# Editing an antibody Fv against a DUF3263 domain

A loop aspartate stands out in this site on the DUF3263 domain-containing protein from Actinomycetes: the starting antibody holds it between a heavy-chain and a light-chain arginine. All structures and binding effects described here are computational predictions, not experimental results.

Target: MALSQLDLAVLAVERRTFRRRGEKEQAVRDELDLSATRYYQRLNALLDDPEALAADPVLVGRLRRLRDERTAGRDLDVGPAPRGQRDDRQDPPG

Starting Fv: VH: QVQLQQSGPELVKPGASVKISCKASGYTFTGFAMNWVKQRPGQGLEWIGRILLKYDVKNYSEKFKGKATLTADKSSSTAYMHLSSLTSVDSAVYFCARRITRGPPGGLLYYWGQGTSVTVSS VL: DILLTQSPAILSVSPGERVSLSCRASQSVRKSLHWYQQRTNGSPRPLIKYANQLVSGIPSRFSGSGSGTDFTLNINSVESEDIADYFCQQGYEDVRTFGAGTKLELK

Here is the predicted structure of the unmutated complex.
């Protein structure tokens, strides 16, 4: 309920399936006007927000588990964001 | 080819409201944000705000909060800007604009409408 | 919001002169600084993107330089068709801002 409209849009993007490499990042860039770095920084902060869990417990619970498995050193096939994404204040590549 | 076609000139009295349209063609309308820019006669450009059309997310410059309201009709591929409580400082040309198809986000506004002149006369 | 200060406000030139237009940001925008030309009664025309990349179809007499807070648009040899207003715009923040412009006029 305290989530911004952009936070809700980020969750909506996370519910989608993207078939091709780079398709998600292109959608984020074009539809949300965000760099991949800024998007994943926002998503990562959003996963720690109790309001995000309340808004979509299944999605947020799944994304938290995938992040936690990466933090514990497990090898994950696919995740919402790679560890080590840079600060969004850097210029994104084209 | 991308085109942004804006509605015609408006002559209005102080205190009135106006709604400017921007009809997009040549691309998937919801695939990009729509930006709005103000230009007073003989002056620079001011970014008003943008609407992220797929998710109906709006961001406004602080100066234009309460003055401008951005909406869209997806079925007609048309973006709108409503300006309220008009005074003489609102007399300007207003542009819709979309960013370049390729390149980093937050980038160059490449596609521009032809502009809509709004004149507020006492 | 990031303030962009352009100087000079007005620059009077003759054809063939080399000119430099300044844009200074109140805080670093890295290379997220773009330049536009606007002729009388026209819409803004993109010239330079990301500080120094020439937009397709723009003559090579235009160039840009800078990073961080200090940026320059150069016109190597001004032609009469270059008489216009020139604006810088930052895209580093979610809120885009423009400079007030430099008017390039004929002597």
């Amino acid at each position: 309920m305290a989530l911004s409209q952009l936070d809700l849009a980020v969750l909506a993007v996370e519910r989608r399936t993207f078939r091709r490499r780079g398709e998600k990042e292109q959608a984020v860039r074009d539809e949300l006007d965000l760099s991949a770095t800024r998007y994943y920084q926002r998503l990562n902060a959003l996963l720690d927000d109790p309001e995000a869990l309340a808004a979509d417990p299944v999605l947020v619970g799944r994304l938290r588990r995938l992040r936690d498995e990466r933090t514990a050193g497990r090898d994950l096939d696919v995740g919402p964001a790679p560890r080590g994404q840079r600060d969004d204040r850097q210029d994104p590549p084209g | 080819q991308v085109q942004l076609q804006q509605s015609g000139p408006e002559l209005v009295k102080p205190g009135a409201s106006v709604k400017i349209s921007c009809k997009a063609s040549g691309y998937t309308f919801t695939g990009f944000a729509m930006n709005w820019v103000k230009q007073r006669p003989g002056q620079g450009l001011e970014w008003i705000g943008r609407i992220l059309l797929k998710y109906d997310v709006k961001n406004y410059s602080e100066k234009f909060k309460g003055k401008a309201t951005l909406t869209a009709d997806k079925s007609s591929s048309t973006a709108y800007m409503h300006l309220s409580s008009l005074t003489s400082v609102d007399s300007a040309v207003y542009f819709c604009a979309r960013r370049i198809t390729r390149g980093p986000p937050g980038g160059l506004l490449y596609y521009w409408g032809q502009g809509t002149s709004v004149t507020v006369s006492s | 919001d990031i303030l962009l200060t352009q100087s000079p406000a007005i620059l009077s030139v003759s054809p063939g002169e080399r000119v430099s237009l300044s844009c200074r940001a109140s805080q670093s925008v890295r290379k997220s600084l773009h330049w536009y030309q606007q002729r009388t009664n026209g819409s803004p025309r993109p010239l330079i993107k990301y500080a120094n990349q020439l937009v397709s179809g723009i003559p090579s007499r235009f160039s840009g330089s800078g990073s961080g807070t200090d940026f320059t648009l150069n016109i190597n040899s001004v032609e009469s068709e270059d008489i216009a207003d020139y604006f810088c715009q930052q895209g580093y923040e979610d809120v885009r801002t423009f400079g007030a412009g430099t008017k390039l006029e004929l002597k």

Numbering is sequential along each chain. The aspartate is target Asp33, and its partners are heavy Arg50 and light Arg96. Residues not marked heavy or light belong to the target. Each mutant is compared with the parent sequence, the best design so far.

## 1. Heavy Phe32Leu and Leu52Ile

Heavy Phe32 in CDR-H1 packs against Asp30, and heavy Leu52 in CDR-H2 against Leu32. Predicted affinity falls. Both replacements keep those partners, but the pose shifts. Heavy Lys54 gains a salt bridge to Glu31, while light Arg96 loses its bridge to Asp33, which may be the greater cost.

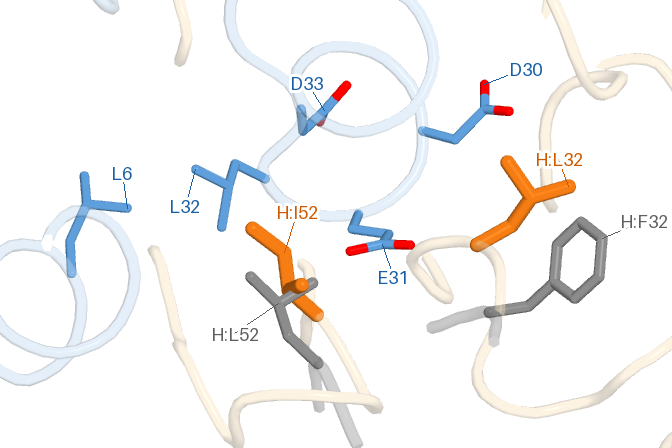
Heavy Phe32Leu and Leu52Ile near Asp30, Leu32 and Asp33, with old side chains gray, new ones orange and target residues blue. The close-ups each come from a single predicted structure, whose polar contacts are dashed; the text follows the consensus of the predictions, so the two can differ.

## 2. Heavy Tyr55His

Heavy Tyr55 in CDR-H2 lies against Ala9, Ala12, Val13 and Leu32 and hydrogen-bonds to Arg16. The mutant is expected to be a much weaker binder, and no reliable pose emerges. The smaller, more polar histidine probably covers this hydrophobic patch poorly.

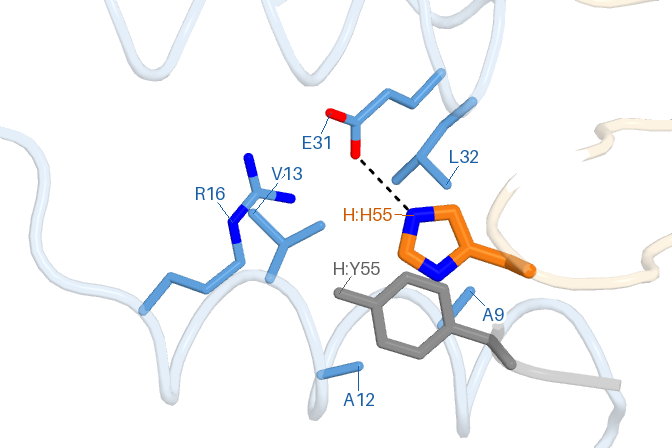
Heavy Tyr55His with Ala9, Val13, Arg16 and Leu32.

## 3. Heavy Arg99Asp and light Arg30Ser

Heavy Arg99 in CDR-H3 forms a salt bridge with Asp30 but sits near Arg29. Light Arg30 in CDR-L1 also faces a like charge, Arg89. Predicted affinity falls sharply, and the complex cannot be placed with confidence. Turning the Asp30 bridge into a repulsion is a plausible cause, although the edits are not separated.

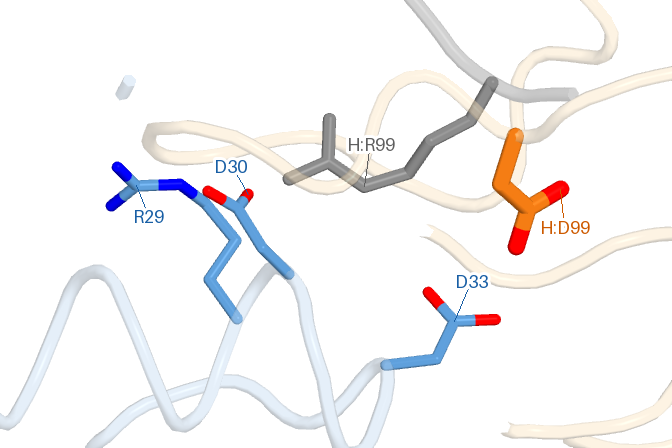
Heavy Arg99Asp overlaid on the parent pose, with Arg29, Asp30 and Asp33.

## 4. Heavy Leu52Asn and light Tyr92Phe

Heavy Leu52 touches Leu32, while light Tyr92 in CDR-L3 hydrogen-bonds through its backbone to Arg38. This mutant is far inferior by the score and has no dependable pose. Phenylalanine retains the backbone group, so suspicion falls on the polar asparagine beside Leu32.

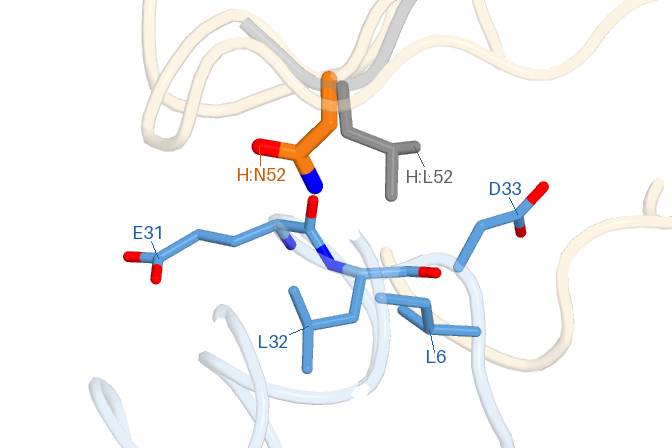
Heavy Leu52Asn overlaid on the parent pose, near Leu6, Leu32 and Asp33.

## 5. Heavy Leu53Ile and light Tyr92Phe

Heavy Leu53 makes no persistent target contact, and light Tyr92 has its backbone bond to Arg38. Predicted affinity rises, and both edits join the parent sequence.

The Arg38 bond survives, and heavy Ile53 stays off the target. In a shifted pose, the heavy Gly103 backbone bonds to Arg29 and heavy Tyr110 meets Pro92, suggesting an indirect benefit. The tolerance of light Phe92 here further implicates the asparagine in mutant 4.

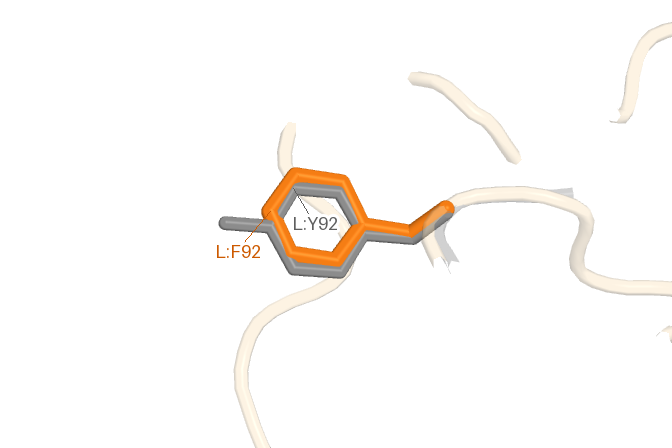
Light Tyr92Phe with the old binder overlaid on the new pose and no target residue near enough to draw.

## 6. Heavy Lys54His and light Gln53Asn

Heavy Lys54 in CDR-H2 rests on Glu31, close to the positive Arg16. Light Gln53 in CDR-L2 has no lasting contact. Much weaker binding is predicted, with no trustworthy pose. Histidine may lack the reach and charge that suit Glu31, but the light edit could also contribute.

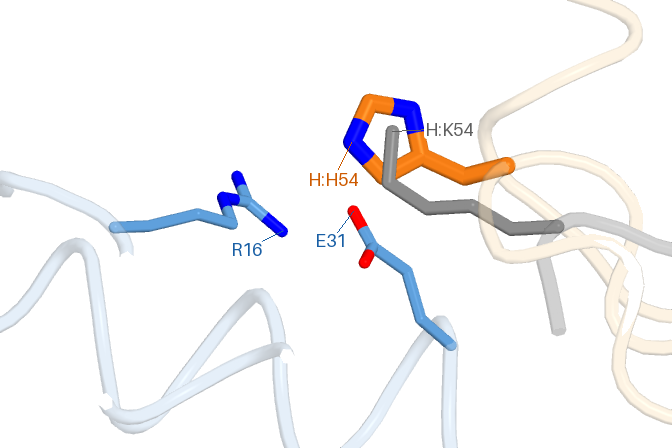
Heavy Lys54His with Arg16 and Glu31.

## 7. Heavy Lys54Asp and light Asp94Tyr

Heavy Lys54 lies between Arg16 and Glu31, and light Asp94 in CDR-L3 pairs with Arg38. The score ranks the mutant far below its parent, and its placement is uncertain. An acid beside Glu31 and the removal of a salt bridge partner for Arg38 are both credible explanations.

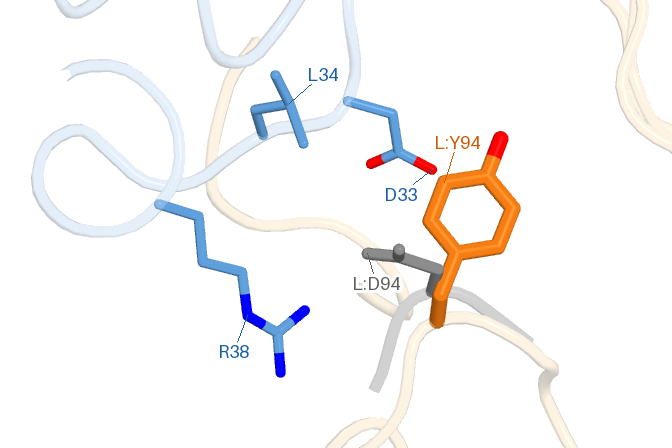
Light Asp94Tyr overlaid on the parent pose, with Asp33, Leu34 and Arg38.

## 8. Heavy Tyr55Leu and Asp56Asn

Heavy Tyr55 covers the hydrophobic patch and now hydrogen-bonds to Glu31 as well as Arg16. Heavy Asp56 only grazes Gln5. Predicted affinity drops steeply, leaving no convincing pose. Leucine offers neither a broad ring nor a hydroxyl, so hydrophobicity alone seems insufficient, though the second edit clouds the inference.

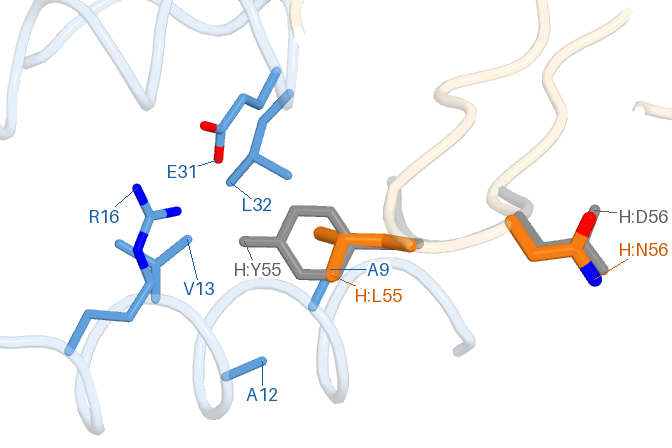
Heavy Tyr55Leu and Asp56Asn overlaid on the parent pose, near Ala9, Val13, Arg16 and Leu32.

## 9. Heavy Arg99Ala

Heavy Arg99 bridges to Asp30 beside Arg29. A far weaker binder is expected. Alanine holds no target contact, and as the pose moves, heavy Pro105 leaves Asp33 and heavy Tyr110 leaves Pro92. This single edit suggests that the salt bridge outweighs the neighboring repulsion.

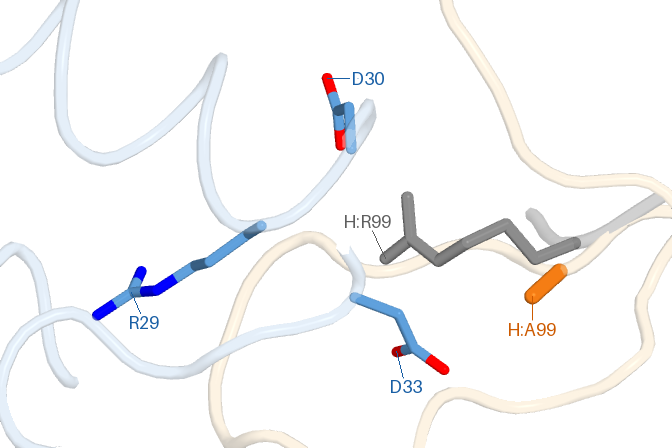
Heavy Arg99Ala with Arg29, Asp30 and Asp33.

## 10. Heavy Leu52Ala and Gly106Ser

Heavy Leu52 packs against Leu32, and the backbone of heavy Gly106 in CDR-H3 bonds to Asp33. The mutant is superior by the score and becomes the parent sequence.

Alanine still touches Leu32, whereas serine has no stable contact. The pose changes: light Asp94 packs against Arg38, heavy Pro105 loses Asp33 and Leu34, and heavy Tyr110 loses Pro92. A small nonpolar residue may let CDR-H2 settle better, but these contacts do not explain the gain or assign it to either edit.

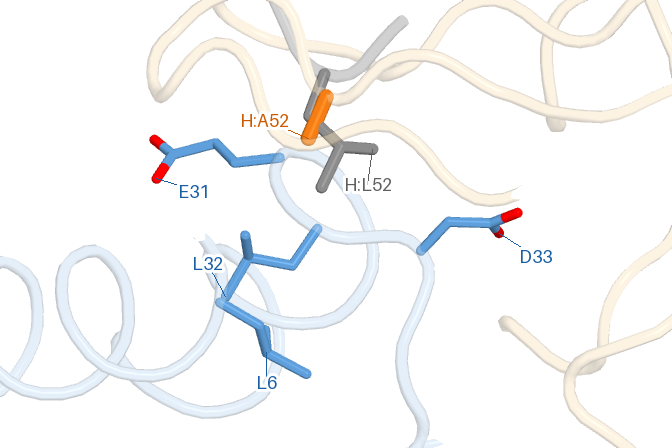
Heavy Leu52Ala with Leu6, Glu31, Leu32 and Asp33.

## 11. Heavy Tyr55Asp and Pro105Gly

Heavy Tyr55 retains its hydrophobic contacts and hydrogen bonds, while heavy Pro105 in CDR-H3 leans on Arg29. Predicted affinity falls a long way, and the binding mode is unresolved. Aspartate would put charge against the nonpolar patch and Glu31, and glycine may additionally loosen the loop.

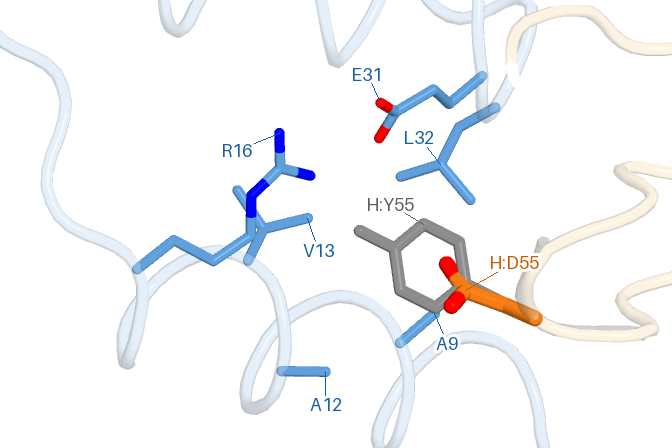
Heavy Tyr55Asp overlaid on the parent pose, with Ala9, Val13, Arg16, Glu31 and Leu32.

## 12. Light Lys31Ser

Light Lys31 in CDR-L1 has no regular partner on the target. Predicted affinity is essentially unchanged, and the parent sequence stays. Serine finds no partner either, consistent with a peripheral position in this pose.

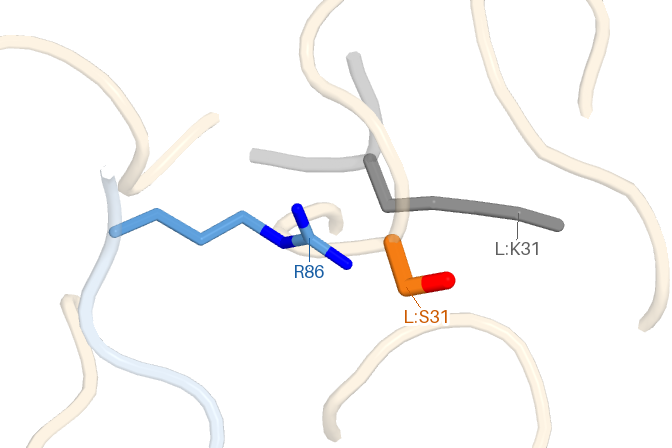
Light Lys31Ser near Arg86.

## 13. Heavy Pro104Asp

Heavy Pro104 in CDR-H3 makes no sustained contact. The mutant is expected to be a stronger binder, and the edit is carried forward.

Aspartate also stays off the target. However, heavy Arg102 now packs against Gln26, heavy Pro105 reaches Pro93, and light Arg30 forms a salt bridge with Asp91. The charge clash between heavy Arg99 and Arg29 also disappears. Releasing the proline constraint or adding negative charge may help this arginine-rich loop rearrange.

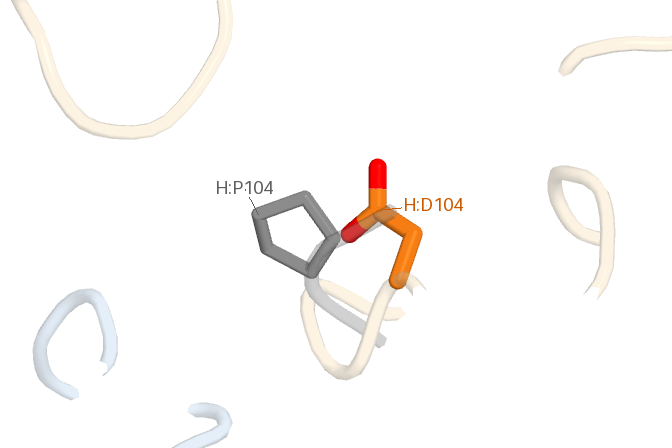
Heavy Pro104Asp with the old binder overlaid on the new pose and no target residue in drawing range.

## 14. Heavy Thr101Arg

Heavy Thr101 in CDR-H3 does not consistently touch the target. This mutant proves inferior by the score. The arginine gains no partner, and the clash between heavy Arg99 and Arg29 returns. Heavy Pro105 gains a backbone bond to Arg29 but loses Asp88 and Pro93, and the light Arg30 bridge to Asp91 breaks. Extra bulk or positive charge probably disturbs the loop.

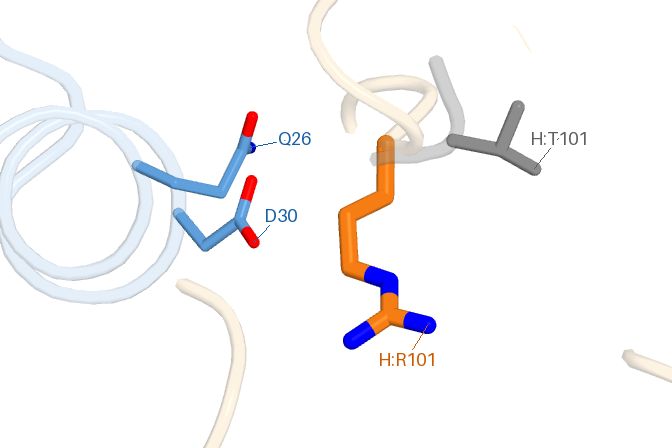
Heavy Thr101Arg with Gln26 and Asp30.

## 15. Heavy Tyr55Phe

Heavy Tyr55 packs against Ala9, Ala12, Val13, Glu31 and Leu32, with hydrogen bonds to Arg16 and Glu31. Predicted affinity falls, and the edit is discarded.

Phenylalanine keeps Ala9, Val13 and Leu32 but loses the hydrogen bonds. Heavy Lys54 gains a bridge to Glu31, while light Ser32 and Phe92 lose backbone bonds to Gln90. Because the penalty is milder than for histidine, the ring appears to anchor the pose and the hydroxyl to reinforce it.

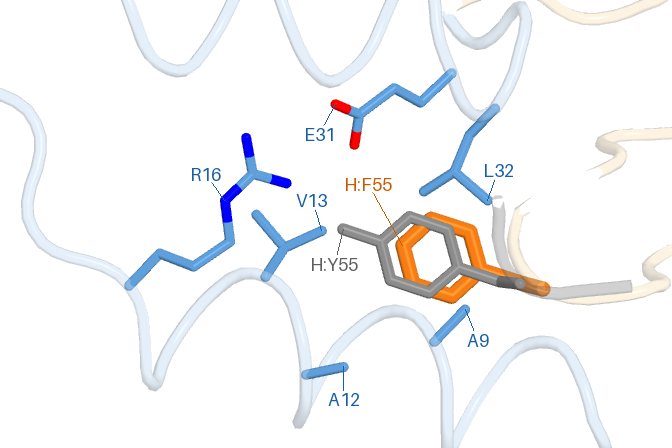
Heavy Tyr55Phe with Ala9, Val13, Arg16, Glu31 and Leu32.

## What the predictions favor

Mutant 13 is the best design, far superior to the start by the score and with a confidently modelled interface. It carries heavy Leu52Ala, Leu53Ile, Pro104Asp and Gly106Ser, plus light Tyr92Phe.

Final Fv: VH: QVQLQQSGPELVKPGASVKISCKASGYTFTGFAMNWVKQRPGQGLEWIGRIAIKYDVKNYSEKFKGKATLTADKSSSTAYMHLSSLTSVDSAVYFCARRITRGDPSGLLYYWGQGTSVTVSS VL: DILLTQSPAILSVSPGERVSLSCRASQSVRKSLHWYQQRTNGSPRPLIKYANQLVSGIPSRFSGSGSGTDFTLNINSVESEDIADYFCQQGFEDVRTFGAGTKLELK

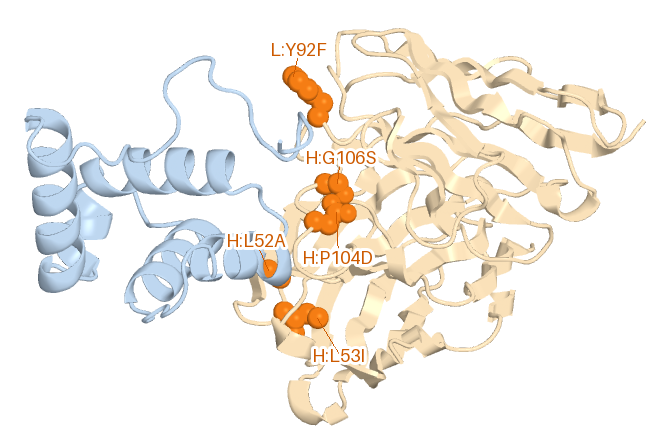
The final complex, with the target pale blue, the binder pale orange and side chains changed from the start as orange spheres.

The predictions most clearly favor tyrosine at heavy 55, covering the Ala9, Ala12, Val13 and Leu32 patch while bonding to Arg16 and Glu31, and arginine at heavy 99, opposite Asp30. Heavy Arg50 and light Arg96 hold Asp33, although neither is tested by an edit. In the final model, light Arg30 and Asp94 pair with Asp91 and Arg89 in the target's tail.

Paired edits give weaker support to a small nonpolar residue at heavy 52 and lysine at heavy 54. Aspartate is favored over proline at heavy 104, apparently through its effect on the loop. The changes to avoid are loss of the ring or hydroxyl at heavy 55, removal or reversal of the charge at heavy 99, another arginine at heavy 101 and, probably, a polar side chain against Leu32.